# Designing a minibinder for an archaeal sliding clamp

The target is DNA polymerase sliding clamp 1 from Aeropyrum pernix, a subunit of the ring that holds polymerase on DNA. The binding site combines one face of a helix, an exposed strand and nearby loops.

Target sequence: MFRYEAKVFKELVDSVSKILDEGLFIITGEGLRLRGMDPARVALVDIEIPSSSFFDFYMAGDVERVELGVNMETLKGVVARAKKGDQLEVRVREDKVLFIVESVVLRRYLLPNLEVIVDVPEDISLEFDATATVIADVVKKTLRDVELVGDIVEFDAGEDYLSIRSVGPERRRVETRLTRESPALIDLEVKEPATSRYDVGYLKRMLGVAKIAESIELSFSTDKPLKMVFKSPDGSRVTYLLAPSTG

Starting binder sequence: SPPLDVVLTEEQVEEVVRALRDGASAEELRALARELAAQNGGRYQGMRPLEEVFFYDEDGRPVLRVFVPAQ

The two are predicted to dock like this:
């Protein structure tokens, strides 16, 4: 059983539902974790909510691990009306799960606990040549600009800058450039210059979760996956990995 | 030749991006940027830019260097 901020959970569910059809939440004494890859195996999502981030978090004394499998579109419907200040209570059983959304009125949803199979490597260790922390709103606006021009975005990091630019037919481009003097660039660590391309549509879907974070940590190497990390003030974390595009 | 330096809001940048998408020439982009910048009337003079946005023509030459103010 756990109780959590319903509005934050809604934002997490909305974001995951754009990547996964079914989700598997693993609940332990440390908190709640969801990991999954989209059907095309291009994008990975990893959500961690520490037990300390919950209003209440309880596991029976002899239970160390609980699995909660859900249809993401159904779960999106459960939390669709969540407002700021609403609480979500979740009680998991072997075959069923009870969701209680506490608002002005109390809404109860009894769903099947699905057997969801997740085929994701347990330990993904990646080293990155460039890592930048950027104001989330700037990343969102930049990707909107890029999407208007084309389907591919190029990330380019040098020692003192991060550039994010469109890639399209011909050489016409729009490029946001951040230097160490730019207020939008909170931090930049570059071990080696890096350039890589990504599908902008996937990134735009992932950015839906930016509502929970003021900044985004972006990590990449030349022609390697992009990692985006979103950290909520409550201590929860959403990590995305996106495979590079050939353009 | 160097790009045209202008100060534009994020909303004005979006207008220029749409013109770029629609195939605006380098001269059309410069003309639009000057028109939009004139609408600002000096409101952003002396402000530190939050970011810089570059626009490039079909030959890969920089046409605009846009300083985007905070807020």
């Amino acid at each position: 059983m756990f109780r959590y901020e319903a509005k934050v959970f809604k934002e997490l569910v909305d974001s995951v539902s754009k990547i996964l059809d079914e989700g598997l939440f693993i609940i332990t004494g440390e908190g709640l974790r969801l990991r999954g890859m989209d059907p095309a195996r291009v994008a990975l999502v990893d959500i961690e909510i520490p037990s300390s981030s919950f209003f209440d978090f309880y596991m029976a004394g002899d239970v160390e691990r609980v699995e909660l499998g859900v249809n993401m579109e159904t779960l999106k419907g459960v939390v669709a009306r969540a407002k700021k200040g609403d609480q979500l209570e979740v009680r998991v059983r072997e075959d069923k799960v009870l969701f209680i959304v506490e608002s002005v009125v109390l809404r109860r949803y009894l769903l099947p606990n699905l057997e969801v199979i997740v085929d994701v490597p347990e330990d993904i260790s990646l080293e990155f040549d460039a890592t930048a922390t950027v104001i989330a709103d700037v990343v969102k606006k930049t990707l909107r600009d890029v999407e208007l021009v084309g389907d591919i975005v190029e990330f380019d990091a040098g020692e003192d800058y991060l550039s994010i630019r469109s890639v399209g037919p011909e050489r016409r481009r729009v490029e946001t450039r951040l230097t160490r003097e730019s207020p939008a660039l909170i931090d930049l660590e570059v071990k080696e210059p890096a350039t890589s391309r990504y599908d902008v549509g996937y990134l735009k879907r992932m950015l839906g979760v930016a509502k929970i974070a003021e900044s985004i940590e972006l990590s990449f190497s030349t022609d390697k996956p992009l990692k985006m990390v979103f950290k909520s003030p409550d201590g929860s974390r959403v990590t995305y990995l996106l495979a590079p595009s050939t353009g | 030749s160097p790009p045209l330096d202008v100060v534009l809001t994020e909303e004005q940048v979006e207008e220029v991006v749409r013109a770029l998408r629609d195939g605006a020439s380098a001269e059309e982009l410069r003309a639009l940027a000057r028109e939009l910048a004139a609408q600002n009337g000096g409101r952003y003079q002396g402000m530190r830019p939050l970011e810089e946005v570059f626009f490039y023509d079909e030959d890969g030459r920089p046409v605009l260097r846009v300083f985007v103010p905070a807020q």

The binder's first helix lies against target K141, R144, D145 and L148. Its second strand pairs with the target's strand through backbone hydrogen bonds from E52, F54 and Y56 to R177, E175 and R173, respectively. The binder has 71 residues, so all higher numbers belong to the target.

Every structure and outcome here comes from computation, and none from measurement. Each mutant is built on and compared with the current lead, initially the starting binder.

## Y56F

What happens when Y56, on the pairing strand, loses its hydroxyl? Computed binding goes up slightly. Phenylalanine keeps the backbone bond and packing with target R173 but gives up the contacts with E175, so the gain has no obvious source. This mutant becomes the current lead.

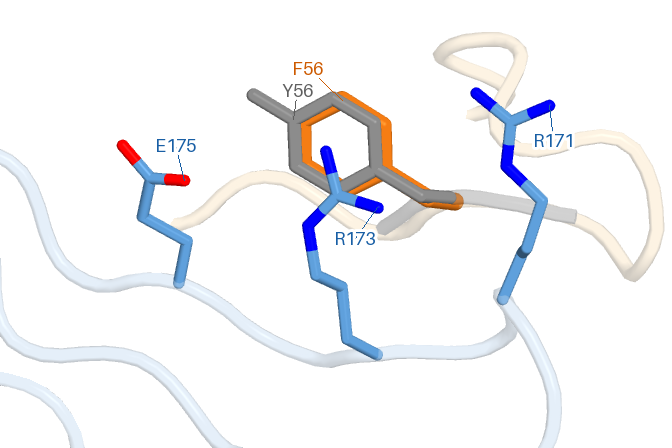
Y56F near target R171, R173 and E175, with the old side chain gray, the new one orange and target residues blue. Dashes in these pictures mark polar contacts in a single prediction; the text counts only contacts that most of the models share.

## P49V

How does valine compare with proline just before that strand? Predicted binding is stronger, and P49V is carried forward. Either residue only grazes the target, but neighboring L50 gains a backbone hydrogen bond to target S182 while losing its packing against P183. Removing proline's constraint may let the backbone settle differently.

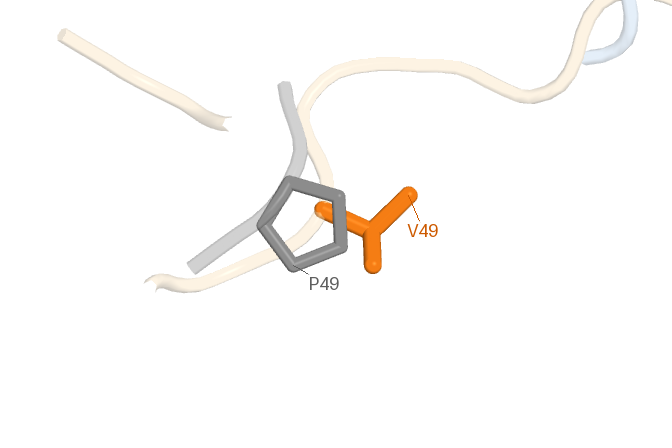
P49V, with no target residue close enough to draw.

## G23E

Can loop residue G23 become glutamate? Computed binding drops sharply. Glycine brushes target R172, whereas the mutant cannot be placed reliably on the target. The loop may need a backbone shape that glycine adopts more easily.

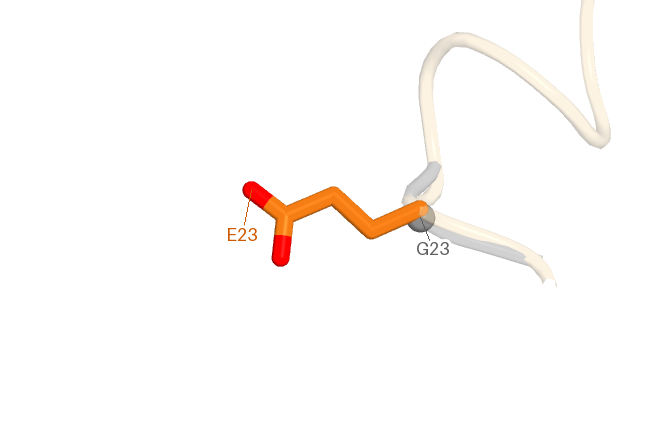
G23E, with the old binder laid onto the new pose and no target residue close enough to draw.

## F56W

What does a larger ring do at position 56? F56W is predicted to destabilize the complex greatly. Phenylalanine rests against target R173, but tryptophan leaves the binder's position uncertain. Its bulk may be hard to fit while the strands stay paired.

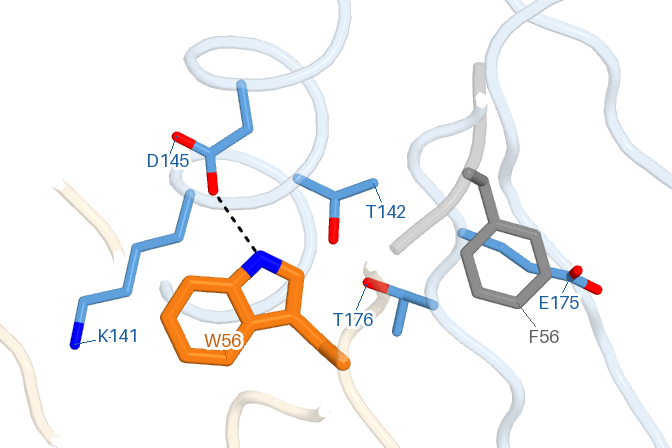
F56W, with the old binder laid onto the new pose, near target K141, T142, D145, E175 and T176.

## V17A+F56Y

What if helix residue V17 shrinks while tyrosine returns at 56? Predicted binding is about the same, and the current lead stays. A17 still meets target D145 but no longer reaches L148, while Y56 regains its hydrogen bond to E175. The effects could be small or could cancel.

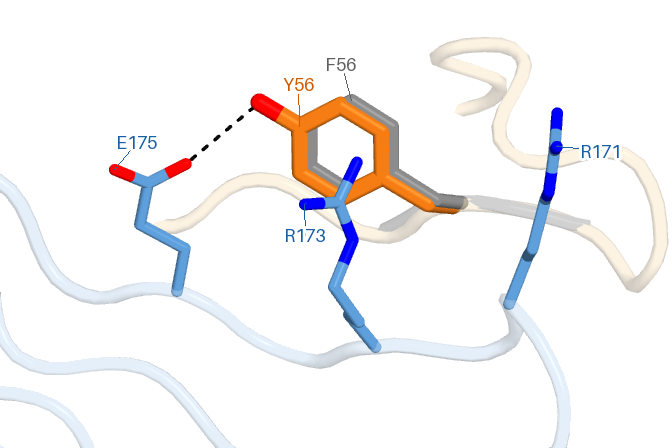
F56Y near target R171, R173 and E175.

## E11D+E52Q

Does shortening a helix glutamate and neutralizing a strand glutamate matter? Computed binding hardly moves. D11 loses a glancing contact with target K141, and Q52 keeps the backbone bond to R177, which needs no side-chain charge. Neither replacement is kept.

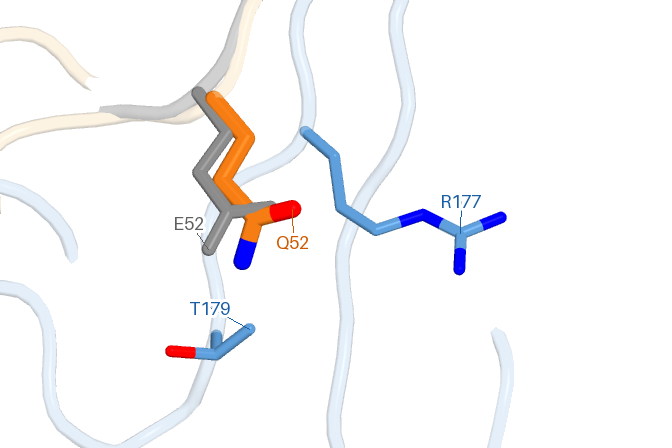
E52Q near target R177 and T179.

## R21V

How does valine fare in place of helix residue R21? Predicted binding is essentially unchanged, so arginine stays. R21 lies against target L148, and valine reaches both L148 and V149. This nonpolar patch seems to have no need for the positive charge.

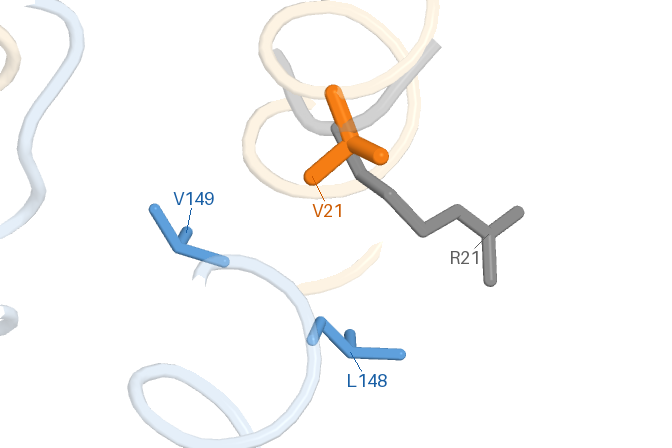
R21V beside target L148 and V149.

## L50Y

Can tyrosine replace L50 at the start of the pairing strand? Predicted binding is far weaker. Leucine nestles against target V138 and A184, with a backbone bond to S182. Tyrosine instead meets I135, V138 and P183, and that bond disappears, as does the salt bridge from binder E14 to target R144. The larger ring probably shifts the binder's seating.

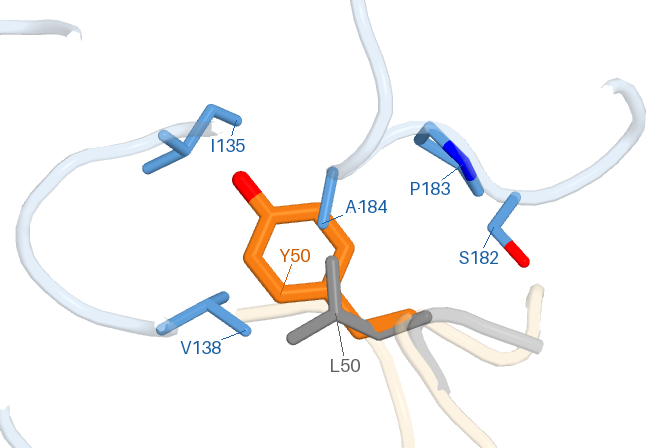
L50Y among target I135, V138, S182, P183 and A184.

## V17K

What does a positive charge do at helix position 17? Computed binding goes down steeply. Lysine forms a salt bridge with target D145, but loses valine's contact with L148, and binder E14 parts from R144. The new charge pair apparently cannot make up for the disturbed packing between the helices.

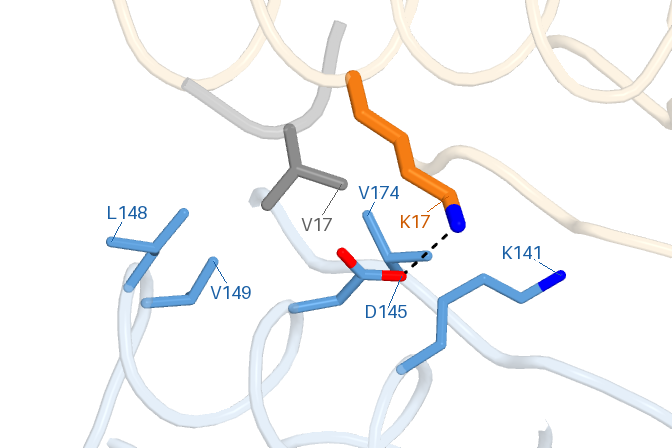
V17K near target K141, D145, L148, V149 and V174.

## G60Y

What follows from adding a ring at loop residue G60? Predicted binding is slightly weaker. Glycine only skims target R171 and R173, while tyrosine leans on R173. However, binder L20 loses its own contact with R173, and R48 its hydrogen bond to E181, so the new contact may come at the expense of existing ones.

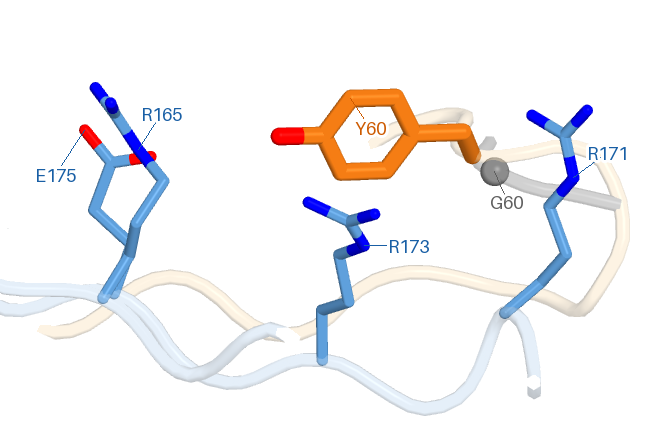
G60Y near target R165, R171, R173 and E175.

## E51A+F56Y

What if strand residue E51 becomes alanine as tyrosine returns at 56? The pair is predicted to stabilize the complex, and both replacements enter the current lead. E51 presses against target T176, whereas alanine makes only light contact there. Y56 again hydrogen-bonds to E175, and salt bridges appear from binder E10 to K141 and from E52 to R177. Removing a charge from a close-packed spot may help, but E51A is not tested alone.

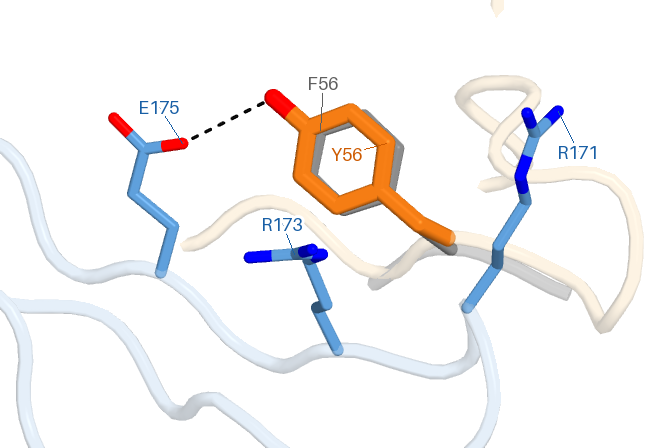
F56Y beside target R171, R173 and E175.

## L20E+F54R

Can charged side chains replace helix residue L20 and strand residue F54? Computed binding goes down. E20 forms salt bridges with target R171 and R173 but gives up leucine's packing against V149 and R172. R54 keeps the backbone bond to E175, yet puts a positive charge beside R177, where the ring had rested. Either replacement could be responsible.

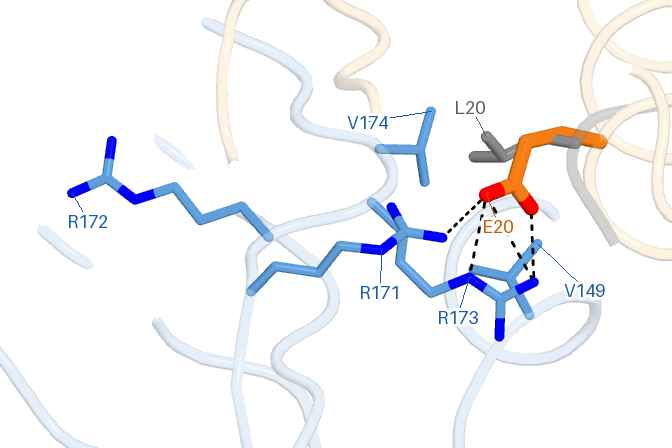
L20E near target V149, R171, R172, R173 and V174.

## L20Q

What about a polar but uncharged residue at 20? Predicted binding is weaker with L20Q. Glutamine keeps the contacts with target R172 and hydrogen-bonds to the backbone of R173, but no longer packs against V149 or R173. This suggests that nonpolar surface matters more here than an extra hydrogen bond.

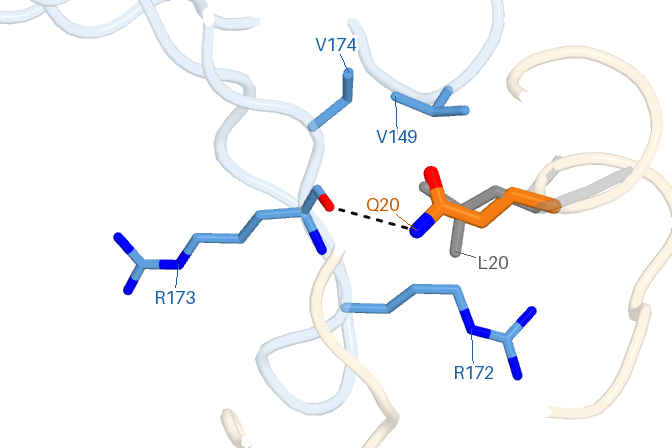
L20Q near target V149, R172, R173 and V174.

## L20F

How does an aromatic ring do at the same position? Computed binding holds steady, and leucine stays. Phenylalanine reproduces leucine's contacts with target V149, R172 and R173. Both offer hydrophobic surface, which plausibly suits valine and the hydrocarbon stems of the arginines.

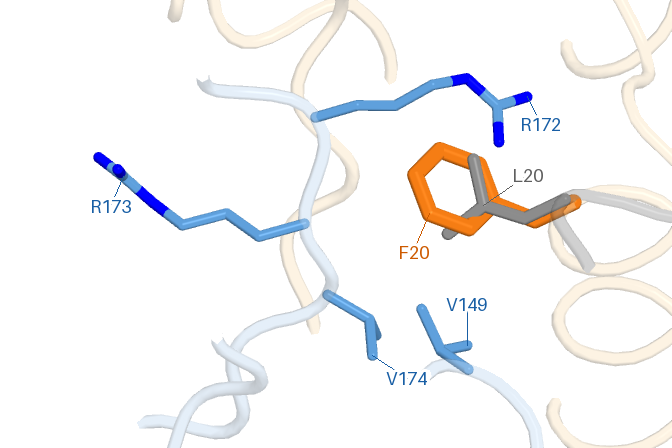
L20F among target V149, R172, R173 and V174.

## V49P

What happens if proline returns to loop position 49? Predicted binding is about the same, and valine is retained. Both residues only brush target S182 and P183, and this time L50 keeps its backbone bond to S182 with proline present. Valine's earlier advantage therefore seems to depend on the surrounding sequence.

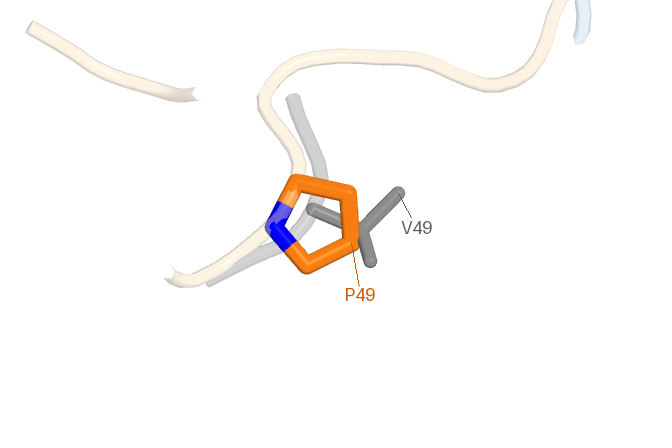
V49P, with no target residue near enough to draw.

## Y56E

Can glutamate stand in for the ring at 56? Y56E is predicted to destabilize the complex severely. Tyrosine lies against target R173 and hydrogen-bonds to E175, while the mutant has no trustworthy bound arrangement. Lost ring packing and repulsion from E175 are possible causes.

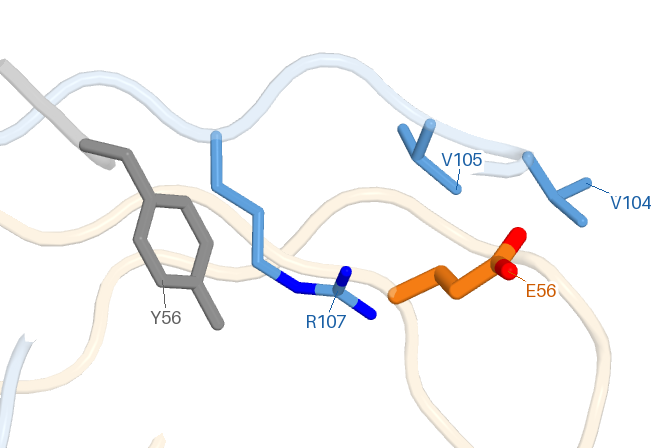
Y56E, with the old binder laid onto the new pose, near target V104, V105 and R107.

## M47S+V49P

What if serine at 47 accompanies proline at 49 in the same loop? Computed binding shows little change, and neither is adopted. Position 47 has no lasting contact with the target as methionine or serine, and proline again just skirts S182 and P183. Since V49P alone is also neutral, M47 appears to contribute little.

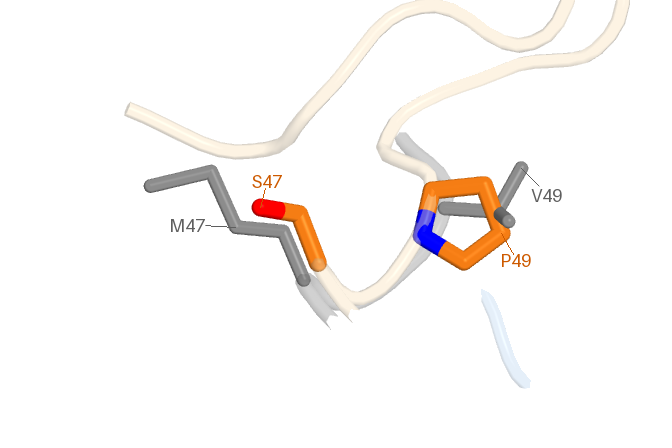
M47S+V49P, with no target residue close enough to draw.

## R48V

Does the loop need its arginine at 48? With R48V, predicted binding stays level, and the current lead is unchanged. Valine preserves the packing against target P183 but cannot make arginine's hydrogen bond to the backbone of E181. That bond seems dispensable.

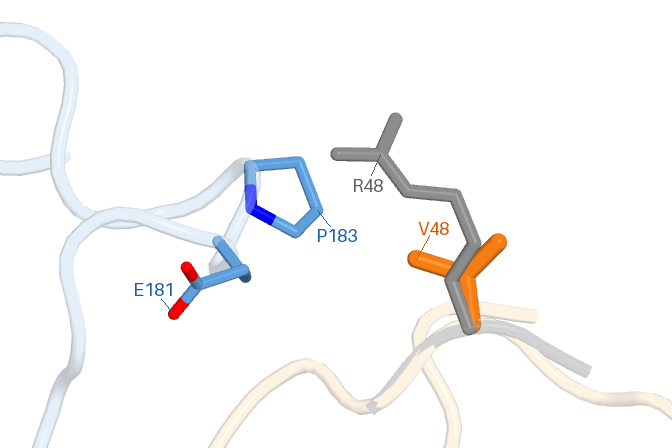
R48V beside target E181 and P183.

## L20F+V53T

What comes of pairing phenylalanine at 20 with threonine in the middle of the strand? Computed binding falls a long way. In the current lead, L20 meets target V149, R172 and R173, and V53 sits against T176, but the mutant cannot be docked with confidence. Because L20F alone is neutral, the loss points to V53T, by itself or in combination. Threonine has roughly valine's shape, but its hydroxyl may be costly to bury.

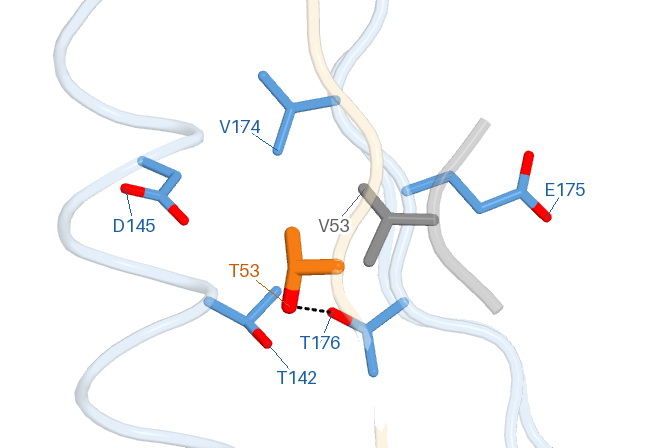
V53T near target T142, D145, V174, E175 and T176.

## What this target wants from a binder

The best design is the lead produced by E51A+F56Y. With tyrosine restored at 56, it differs from the start only by P49V+E51A. Its predicted binding is far stronger than the starting binder's, and its interface is modelled with confidence.

Final binder sequence: SPPLDVVLTEEQVEEVVRALRDGASAEELRALARELAAQNGGRYQGMRVLAEVFFYDEDGRPVLRVFVPAQ

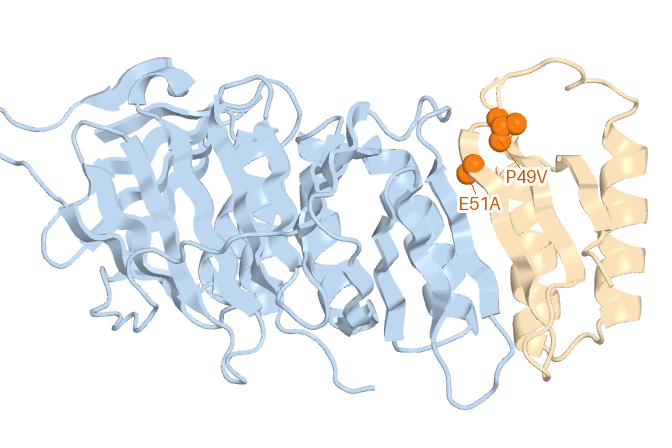
The whole final complex, with the target pale blue, the binder pale orange and the side chains that differ from the start as orange spheres.

The predictions favor a binder strand that pairs with target R177, E175 and R173 through the backbone at positions 52, 54 and 56. Around those bonds they favor fitted, largely nonpolar side chains: leucine at 50 against V138 and A184, valine at 53 against T176, and phenylalanine or tyrosine at 56 against R173. Binder F54 and F55 cover R177 and V174, though neither is tested alone. Alanine at 51 belongs to a favorable pair, while valine at 49 helps in only one setting.

On the binder's helix, the predictions favor leucine or phenylalanine at 20, facing target V149, and a compact nonpolar residue at 17, facing D145 and L148. Positions 21, 47 and 48 tolerate the replacements tried.

They disfavor tyrosine at 50, tryptophan or glutamate at 56, lysine at 17, polar residues at 20 and probably 53, glutamate in place of G23 and, mildly, tyrosine in place of G60. Although this site is rich in charged residues, a new salt bridge or hydrogen bond is not predicted to repay the loss of well-fitted nonpolar packing.